The target is a DUF2239 family protein from Pseudomonadota, and the sequence used here may be just one domain of it. Its binding site is mostly helical, with a patch of hydrophobic side chains bordered by polar and charged ones. The binder is an antibody Fv.

Target sequence: VRFLGQQPLHEVRQRQRRSQSGRARQAQERAYHFMNAMAGDLPGFEEATRALFAGDREGFAERIAGWPTDVREHAAWLASDGES

Starting design: VH: QVQLQESGPGLVKPSETLSLTCTVSGGSISNRDDLWGWIRQPPGKGLEWIGSILVIGFEKYNPSLKSRVTISVDTSKNQFSLKMNSMTAADTAVYYCARAGRLYDSSGRRVSGKAFDYWGQGTLVTVSS VL: QSALTQPPSVSGAPGQRVAISCTGSSAYIGADRRVHWYQQLPRTAPKLLIYGNSNRPSGVPDRFSGSQSGTSASLVITGLQPEDEADYFCQSSGSSTLVLVFGTGTKVTVL

The prefixes H: and L: mark the binder's heavy and light chains, numbered sequentially rather than by an antibody convention, and unprefixed residues belong to the target. All structures and binding changes described here are computed predictions, not experimental observations.

At the start, H:Leu35, H:Leu54, H:Ile56, H:Phe58 and L:Leu98 cover the patch formed by Phe34, Ala37, Met38 and Val71. Around it, H:Arg32, H:Lys60 and L:Arg34 form salt bridges with Glu29, Asp70 and Asp41, respectively. Each candidate is made from the incumbent, the best design so far, and compared with it.

The first candidate combines L:Arg34→Asn with L:Val99→Tyr and is predicted to be neutral. In CDR-L1, the salt bridge to Asp41 becomes a hydrogen bond, while L:99 in CDR-L3 has no lasting target contact as either residue. An uncharged partner for Asp41 seems tolerable here. The starting design remains the incumbent.

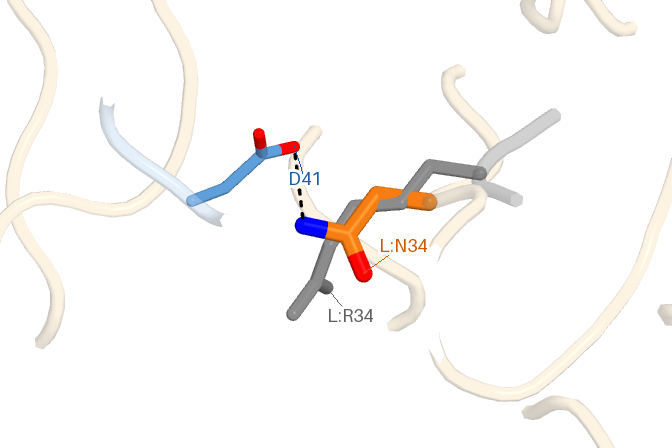
L:Arg34→Asn beside Asp41, with the old side chain in gray, the new one in orange and the target in blue. Throughout, dashed lines are the polar contacts of just the one model drawn; the discussion ignores those that don't recur across predictions.

H:Gly57→Arg, in CDR-H2, is predicted to be beneficial. Glycine only grazes Arg30, whereas arginine lies against Arg30 and Trp77, hydrogen-bonds to the backbone of Gly82 and uses its own backbone to bond to His74. H:Phe58 also gains contact with Met38. These additions apparently outweigh the proximity of two positive charges, and this candidate becomes the incumbent.

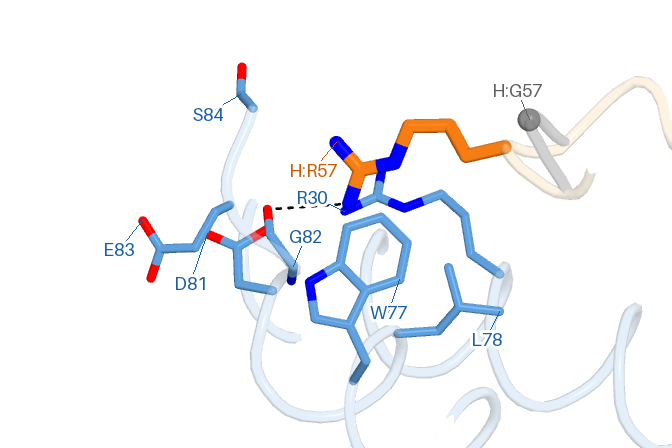
H:Gly57→Arg with Arg30, Trp77 and Gly82 among the surrounding target residues.

With H:Arg57→Ser and H:Arg110→His, the design scores below the incumbent. Serine keeps the backbone bond to His74 but loses the arginine's other contacts. In CDR-H3, H:Arg110 rests on Asn36 and bonds to its backbone, while histidine merely brushes that area. H:Ile56 also leaves Phe34. Either replacement could be responsible, and neither is kept.

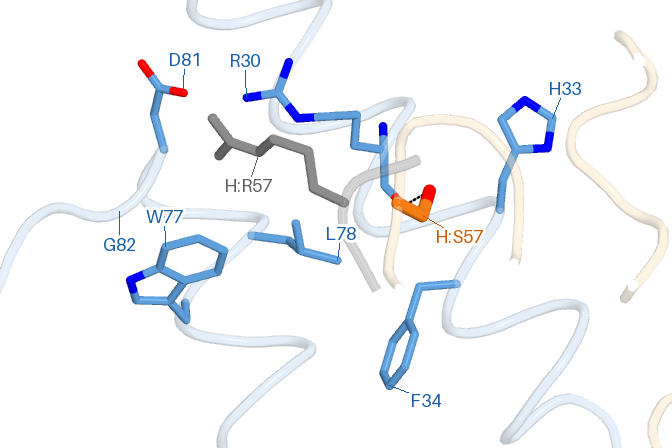
H:Arg57→Ser near Arg30, Trp77 and Gly82.

Pairing H:Arg57→Gly with H:Arg110→Ser is predicted to be strongly deleterious. H:57 loses steady contact with the target, and serine hardly reaches Asn36 or Gly40. The H:Arg32 salt bridge to Glu29 and some neighboring packing also disappear, and a new bridge from H:Arg109 to Glu46 evidently does not compensate. Both arginines stay.

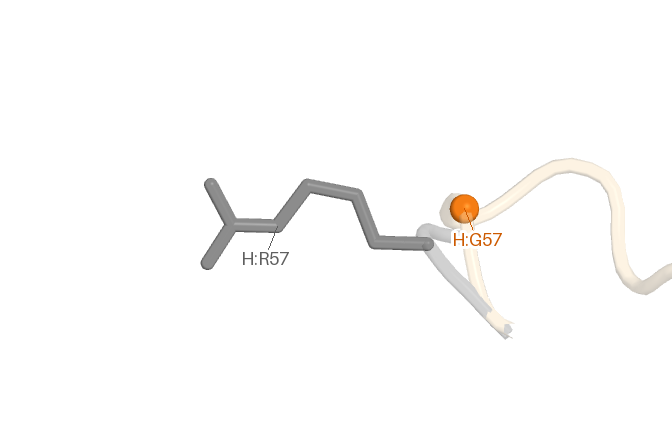
H:Arg57→Gly, with the old binder laid onto the new pose and no target residue near enough to draw.

H:Leu54→His, in CDR-H2, scores far below the incumbent. Leucine touches Phe34 and Ala37, but histidine touches only Phe34. The effects spread: H:Ile56 leaves Phe34 and bonds to His74 through its backbone, H:Arg32 loses Glu29, and H:Asp33 loses Asn36, although H:Lys114 gains a salt bridge to Asp41. The polar ring may fit poorly among its present neighbors, and it is not adopted.

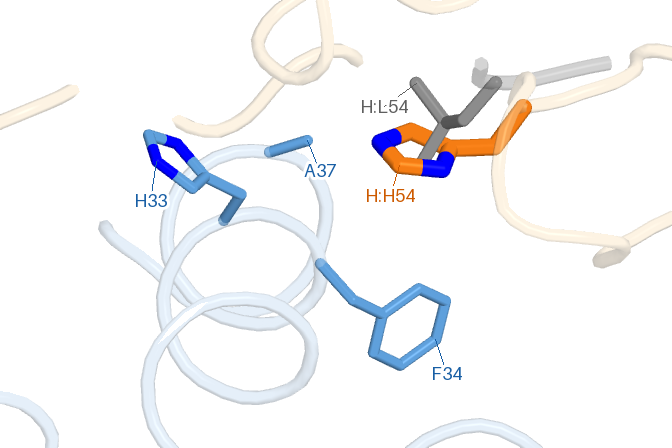
H:Leu54→His beside His33, Phe34 and Ala37.

On its own, H:Arg110→Ser is predicted to be deleterious. The short side chain gives up both the packing on Asn36 and the bond to its backbone, and in another loop H:Arg57 loses His74 and Trp77. Arginine's reach at H:110 may therefore steady more than its immediate surroundings. The incumbent is unchanged.

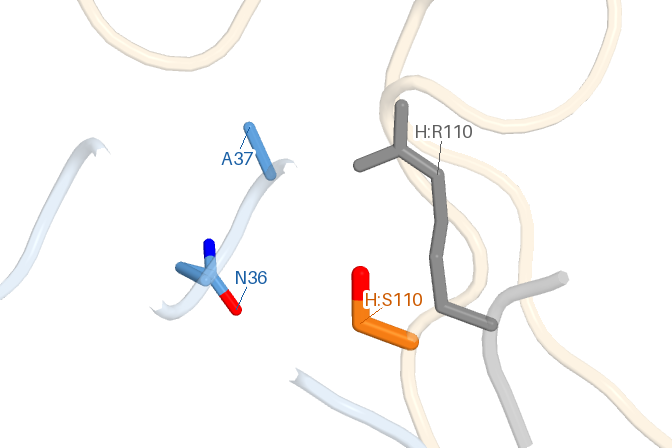
H:Arg110→Ser next to Asn36 and Ala37.

The CDR-H1 replacement H:Asp33→Asn scores below the incumbent. Both side chains hydrogen-bond to His33 and Asn36, and asparagine even adds packing on His33, so the contacts do not explain the result. The negative charge may matter, and aspartate is retained.

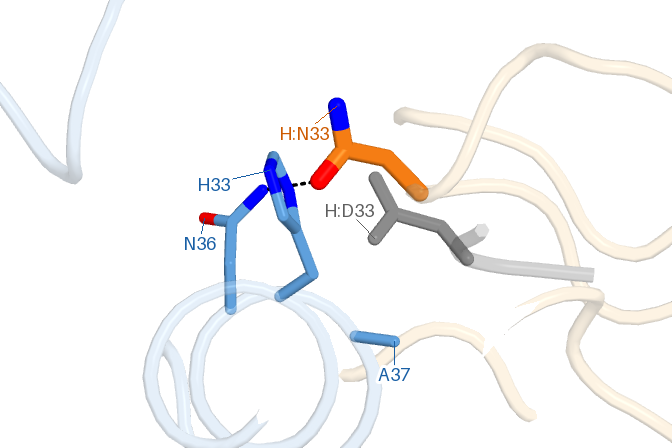
H:Asp33→Asn with His33, Asn36 and Ala37.

For H:Arg110→Gln, the prediction is deleterious. Glutamine settles against Gly40 instead of Asn36. L:Arg34 gains a bond to the Asp41 backbone, but H:Gly113 loses its backbone bond to Ala37, H:Ser112 leaves Met38, and H:Arg57 leaves Trp77. A fairly long polar side chain seems insufficient to hold CDR-H3 in place, so arginine stays.

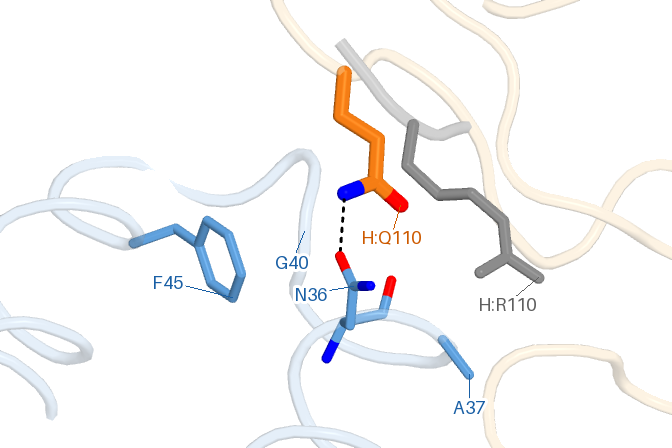
H:Arg110→Gln near Asn36, Ala37, Gly40 and Phe45.

H:Phe58→Tyr together with H:Val111→Asn is predicted to be neutral. Tyrosine preserves the ring's packing against Phe34, Met38 and His74, suggesting room for a hydroxyl at this CDR-H2 position. In CDR-H3, H:111 gives up only a glancing contact with Asp41, while H:Ser112 loses Met38. Neither replacement is carried forward.

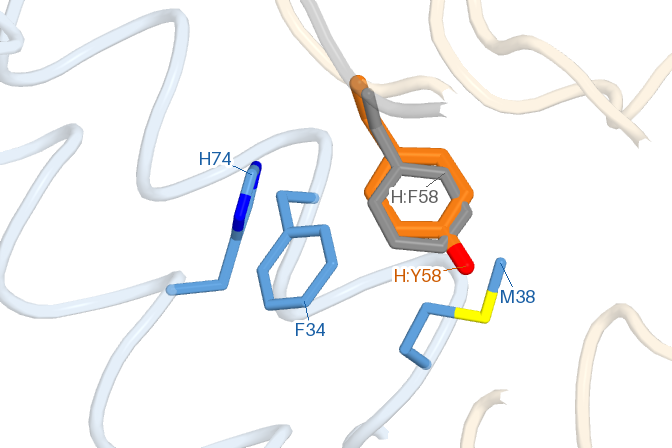
H:Phe58→Tyr against Phe34, Met38 and His74.

The candidate carrying H:Leu54→His and H:Ile56→Thr scores above the incumbent. Histidine again touches Phe34 without Ala37. Threonine trades isoleucine's packing on Arg30 and Phe34 for a hydrogen bond to His74 and contact with Leu78. H:Leu35 now reaches Ala37, H:Phe58 extends to Asp70 and Val71, and H:Arg57 no longer crowds Arg30, though the links from H:Arg32 to Glu29 and H:Asp33 to Asn36 are lost.

Because H:His54 alone scores far lower, threonine makes the difference in this background, perhaps because a smaller, hydroxyl-bearing neighbor lets the loop reseat. Threonine is not tested without the histidine. Both pass into the new incumbent.

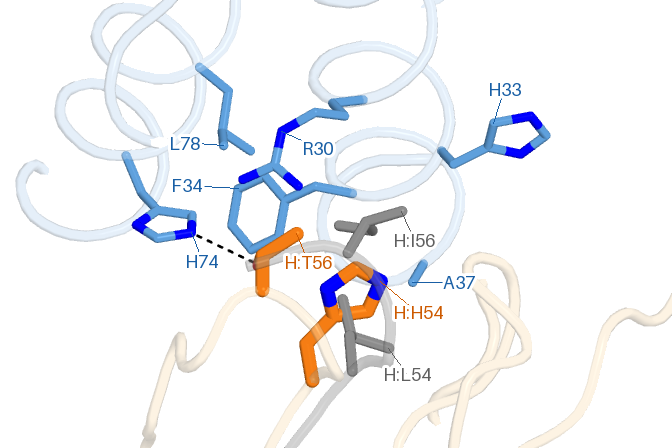
H:Leu54→His and H:Ile56→Thr with Phe34, Ala37, His74 and Leu78 among the target residues.

Combining H:Thr56→Ile with H:Arg110→Lys is predicted to be strongly deleterious. The model finds no reliable binding arrangement, so new contacts cannot be described. Isoleucine lacks the hydroxyl available to bond with His74, and lysine replaces an arginine that lies on Asn36 and Gly40. The result fits the earlier poor showing of H:His54 beside H:Ile56, but lysine's share is unknown. The incumbent stands.

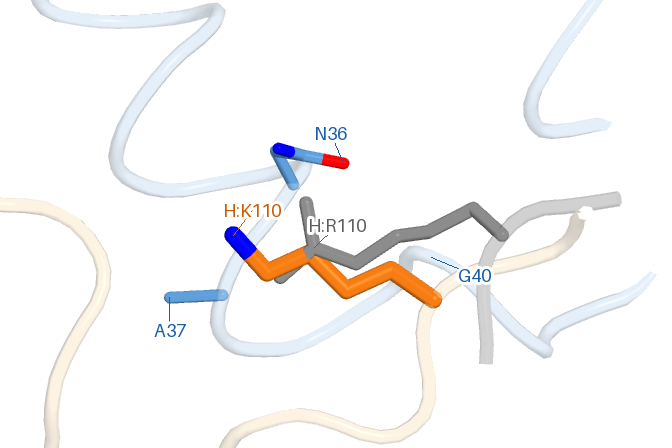
H:Arg110→Lys with Asn36, Ala37 and Gly40.

H:Lys60→Ile with L:Leu98→Phe scores below the incumbent. Isoleucine cannot continue the CDR-H2 salt bridge to Asp70 and finds no other steady partner. In CDR-L3, leucine touches Met38, Leu42 and Pro68, whereas the larger, flatter phenylalanine keeps only Met38. H:Leu35 also loses Ala37. Lost charge pairing and poorer shape fit are both plausible causes, and the pair is dropped.

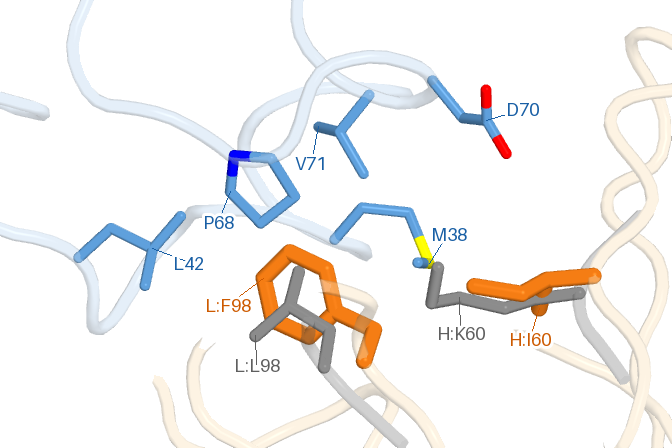
H:Lys60→Ile and L:Leu98→Phe near Met38, Leu42, Pro68, Asp70 and Val71.

A design with H:Leu35→Trp and L:Leu98→Gly falls far below the incumbent. In CDR-H1, tryptophan keeps Met38 but loses Ala37 despite its bulk. Glycine, having no side chain, leaves only a faint touch on Pro68, and the H:Lys114 bridge to Asp41 also goes. The hydrophobic cover around Met38 probably suffers, so both leucines stay.

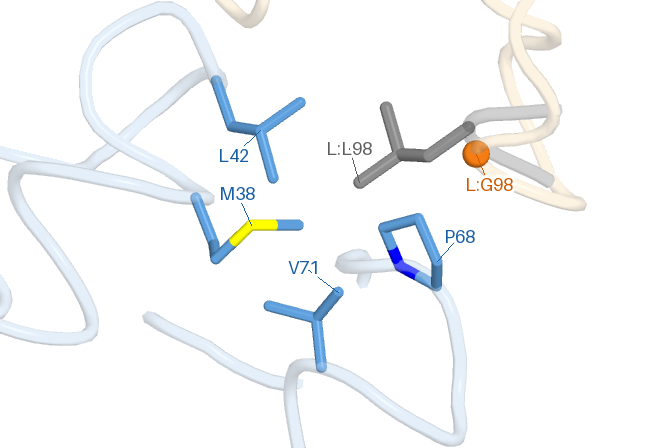
L:Leu98→Gly beside Met38, Leu42, Pro68 and Val71.

Together, H:Asp33→Phe and H:Leu35→Ala are predicted to be strongly deleterious, and no trustworthy complex emerges. Phenylalanine's side chain cannot make aspartate's hydrogen bond to His33, and alanine is probably too short to cover Ala37 and Met38. These explanations rest on the old contacts alone and cannot separate the replacements. Neither is adopted.

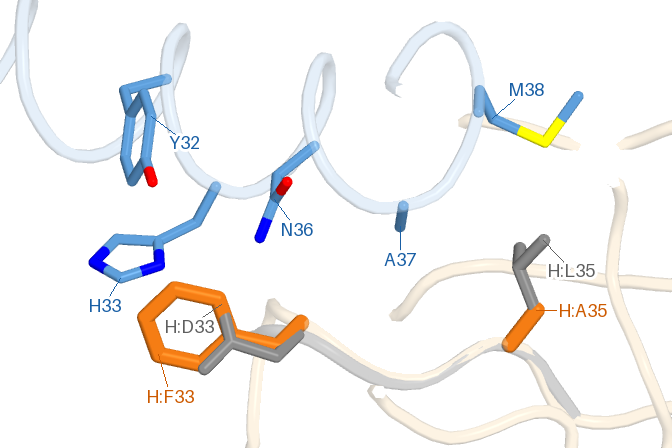
H:Asp33→Phe and H:Leu35→Ala, laid onto the earlier design's pose near His33, Asn36, Ala37 and Met38.

H:Phe58→Ile plus H:Lys60→Asn scores far below the incumbent. Here too the binder's placement is too uncertain to read. The pair removes a ring that spans Phe34, Met38, Asp70, Val71 and His74, along with the charge that pairs with Asp70. Isoleucine may be unable to match such a broad surface, though its effect is not isolated. The incumbent holds.

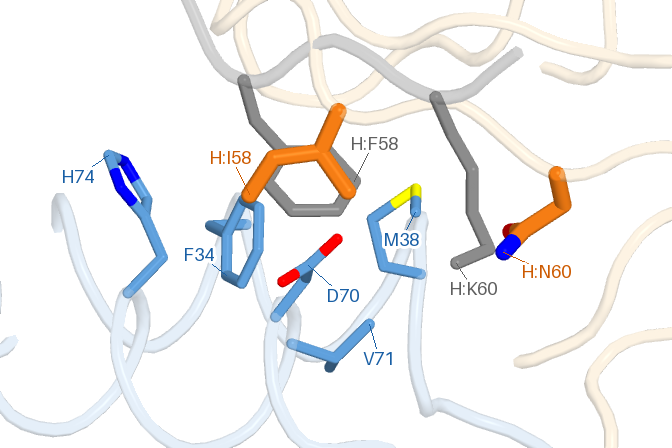
H:Phe58→Ile and H:Lys60→Asn with Phe34, Met38, Asp70, Val71 and His74.

For H:Leu35→Ala with H:Arg110→Ser, the prediction is strongly deleterious. Packing on Ala37 and Met38 dwindles to a light touch on Met38, and packing on Asn36 and Gly40 to a light touch on Asn36. The binder shifts on the target, and L:Leu98 loses Pro68. Shortening both side chains likely removes support along this stretch of helix, and the candidate is set aside.

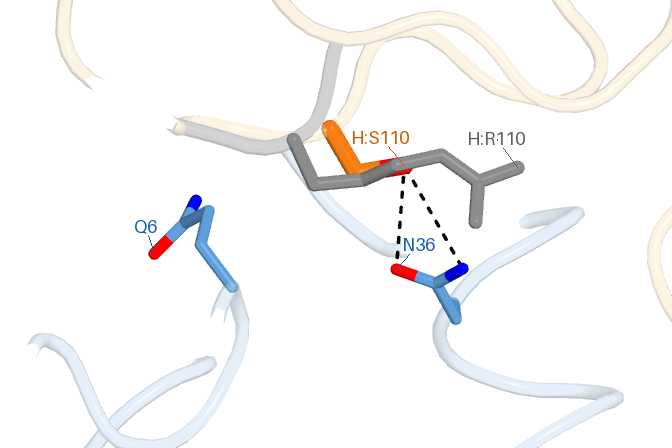
H:Arg110→Ser with Gln6 and Asn36, the old binder laid onto the new pose.

H:Arg32→Leu with H:Arg57→Gly is predicted to be beneficial. In CDR-H1, H:Arg32 has already lost its salt bridge and only packs on His33; leucine keeps that contact and adds Arg30, whose aliphatic stem can suit a nonpolar neighbor. H:Arg57 has no steady contact in this incumbent, so glycine, which grazes His74, sacrifices little. Removing positive charge near Arg30 may also help, though neither replacement can be credited alone. Both are kept.

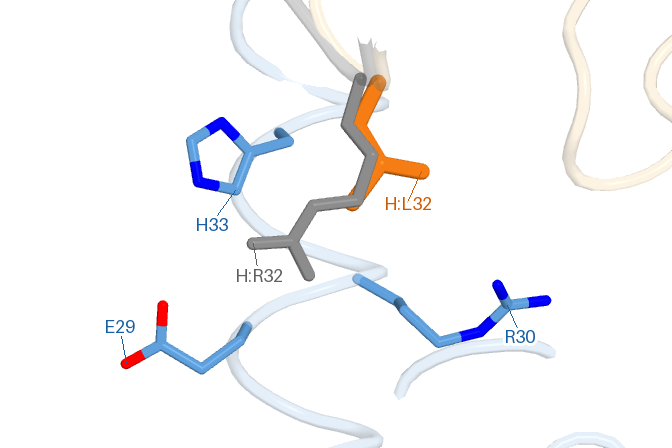
H:Arg32→Leu beside Glu29, Arg30 and His33.

This last candidate is the best overall. It scores far above the starting design, with a confidently modelled interface, and differs from it by H:Arg32→Leu, H:Leu54→His and H:Ile56→Thr, since H:57 has returned to glycine.

Final design: VH: QVQLQESGPGLVKPSETLSLTCTVSGGSISNLDDLWGWIRQPPGKGLEWIGSIHVTGFEKYNPSLKSRVTISVDTSKNQFSLKMNSMTAADTAVYYCARAGRLYDSSGRRVSGKAFDYWGQGTLVTVSS VL: QSALTQPPSVSGAPGQRVAISCTGSSAYIGADRRVHWYQQLPRTAPKLLIYGNSNRPSGVPDRFSGSQSGTSASLVITGLQPEDEADYFCQSSGSSTLVLVFGTGTKVTVL

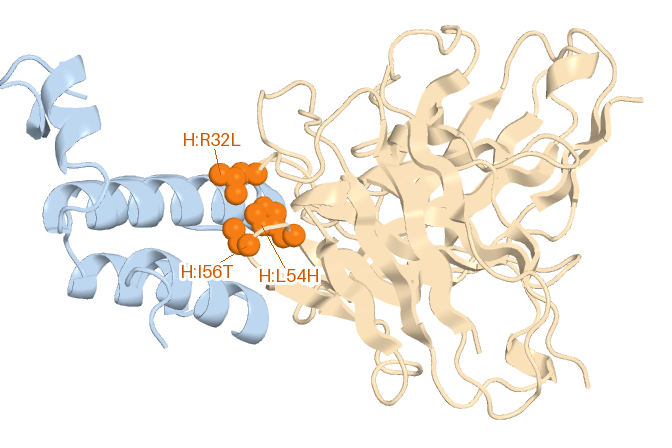
The final complex, with the target in pale blue, the binder in pale orange and side chains that differ from the start as orange spheres.

The predictions favor a binder that covers the target's hydrophobic patch with well-fitted side chains: an aromatic ring at H:58 over Phe34, Met38 and Val71, leucine at H:35 on Ala37 and Met38, and leucine at L:98 against Leu42 and Pro68. Candidates that shrink or enlarge these leucines, or remove the ring, all score lower, although each also carries a second replacement.

Around that patch, the predictions favor aspartate at H:33 for His33 and arginine at H:110 along Asn36, with H:Gly113 bonded to the Ala37 backbone. H:Lys60 and H:Lys114 supply positive partners for Asp70 and Asp41. Histidine at H:54 is favored when H:56 is threonine, which bonds to His74. With that pair in place, leucine at H:32 and glycine at H:57 together suit the Arg30 edge better than arginines do.

The changes to avoid, by these predictions, are H:His54 beside H:Ile56, loss of the charge at H:33, shorter side chains at H:110, and pairs of replacements that strip packing from around Met38.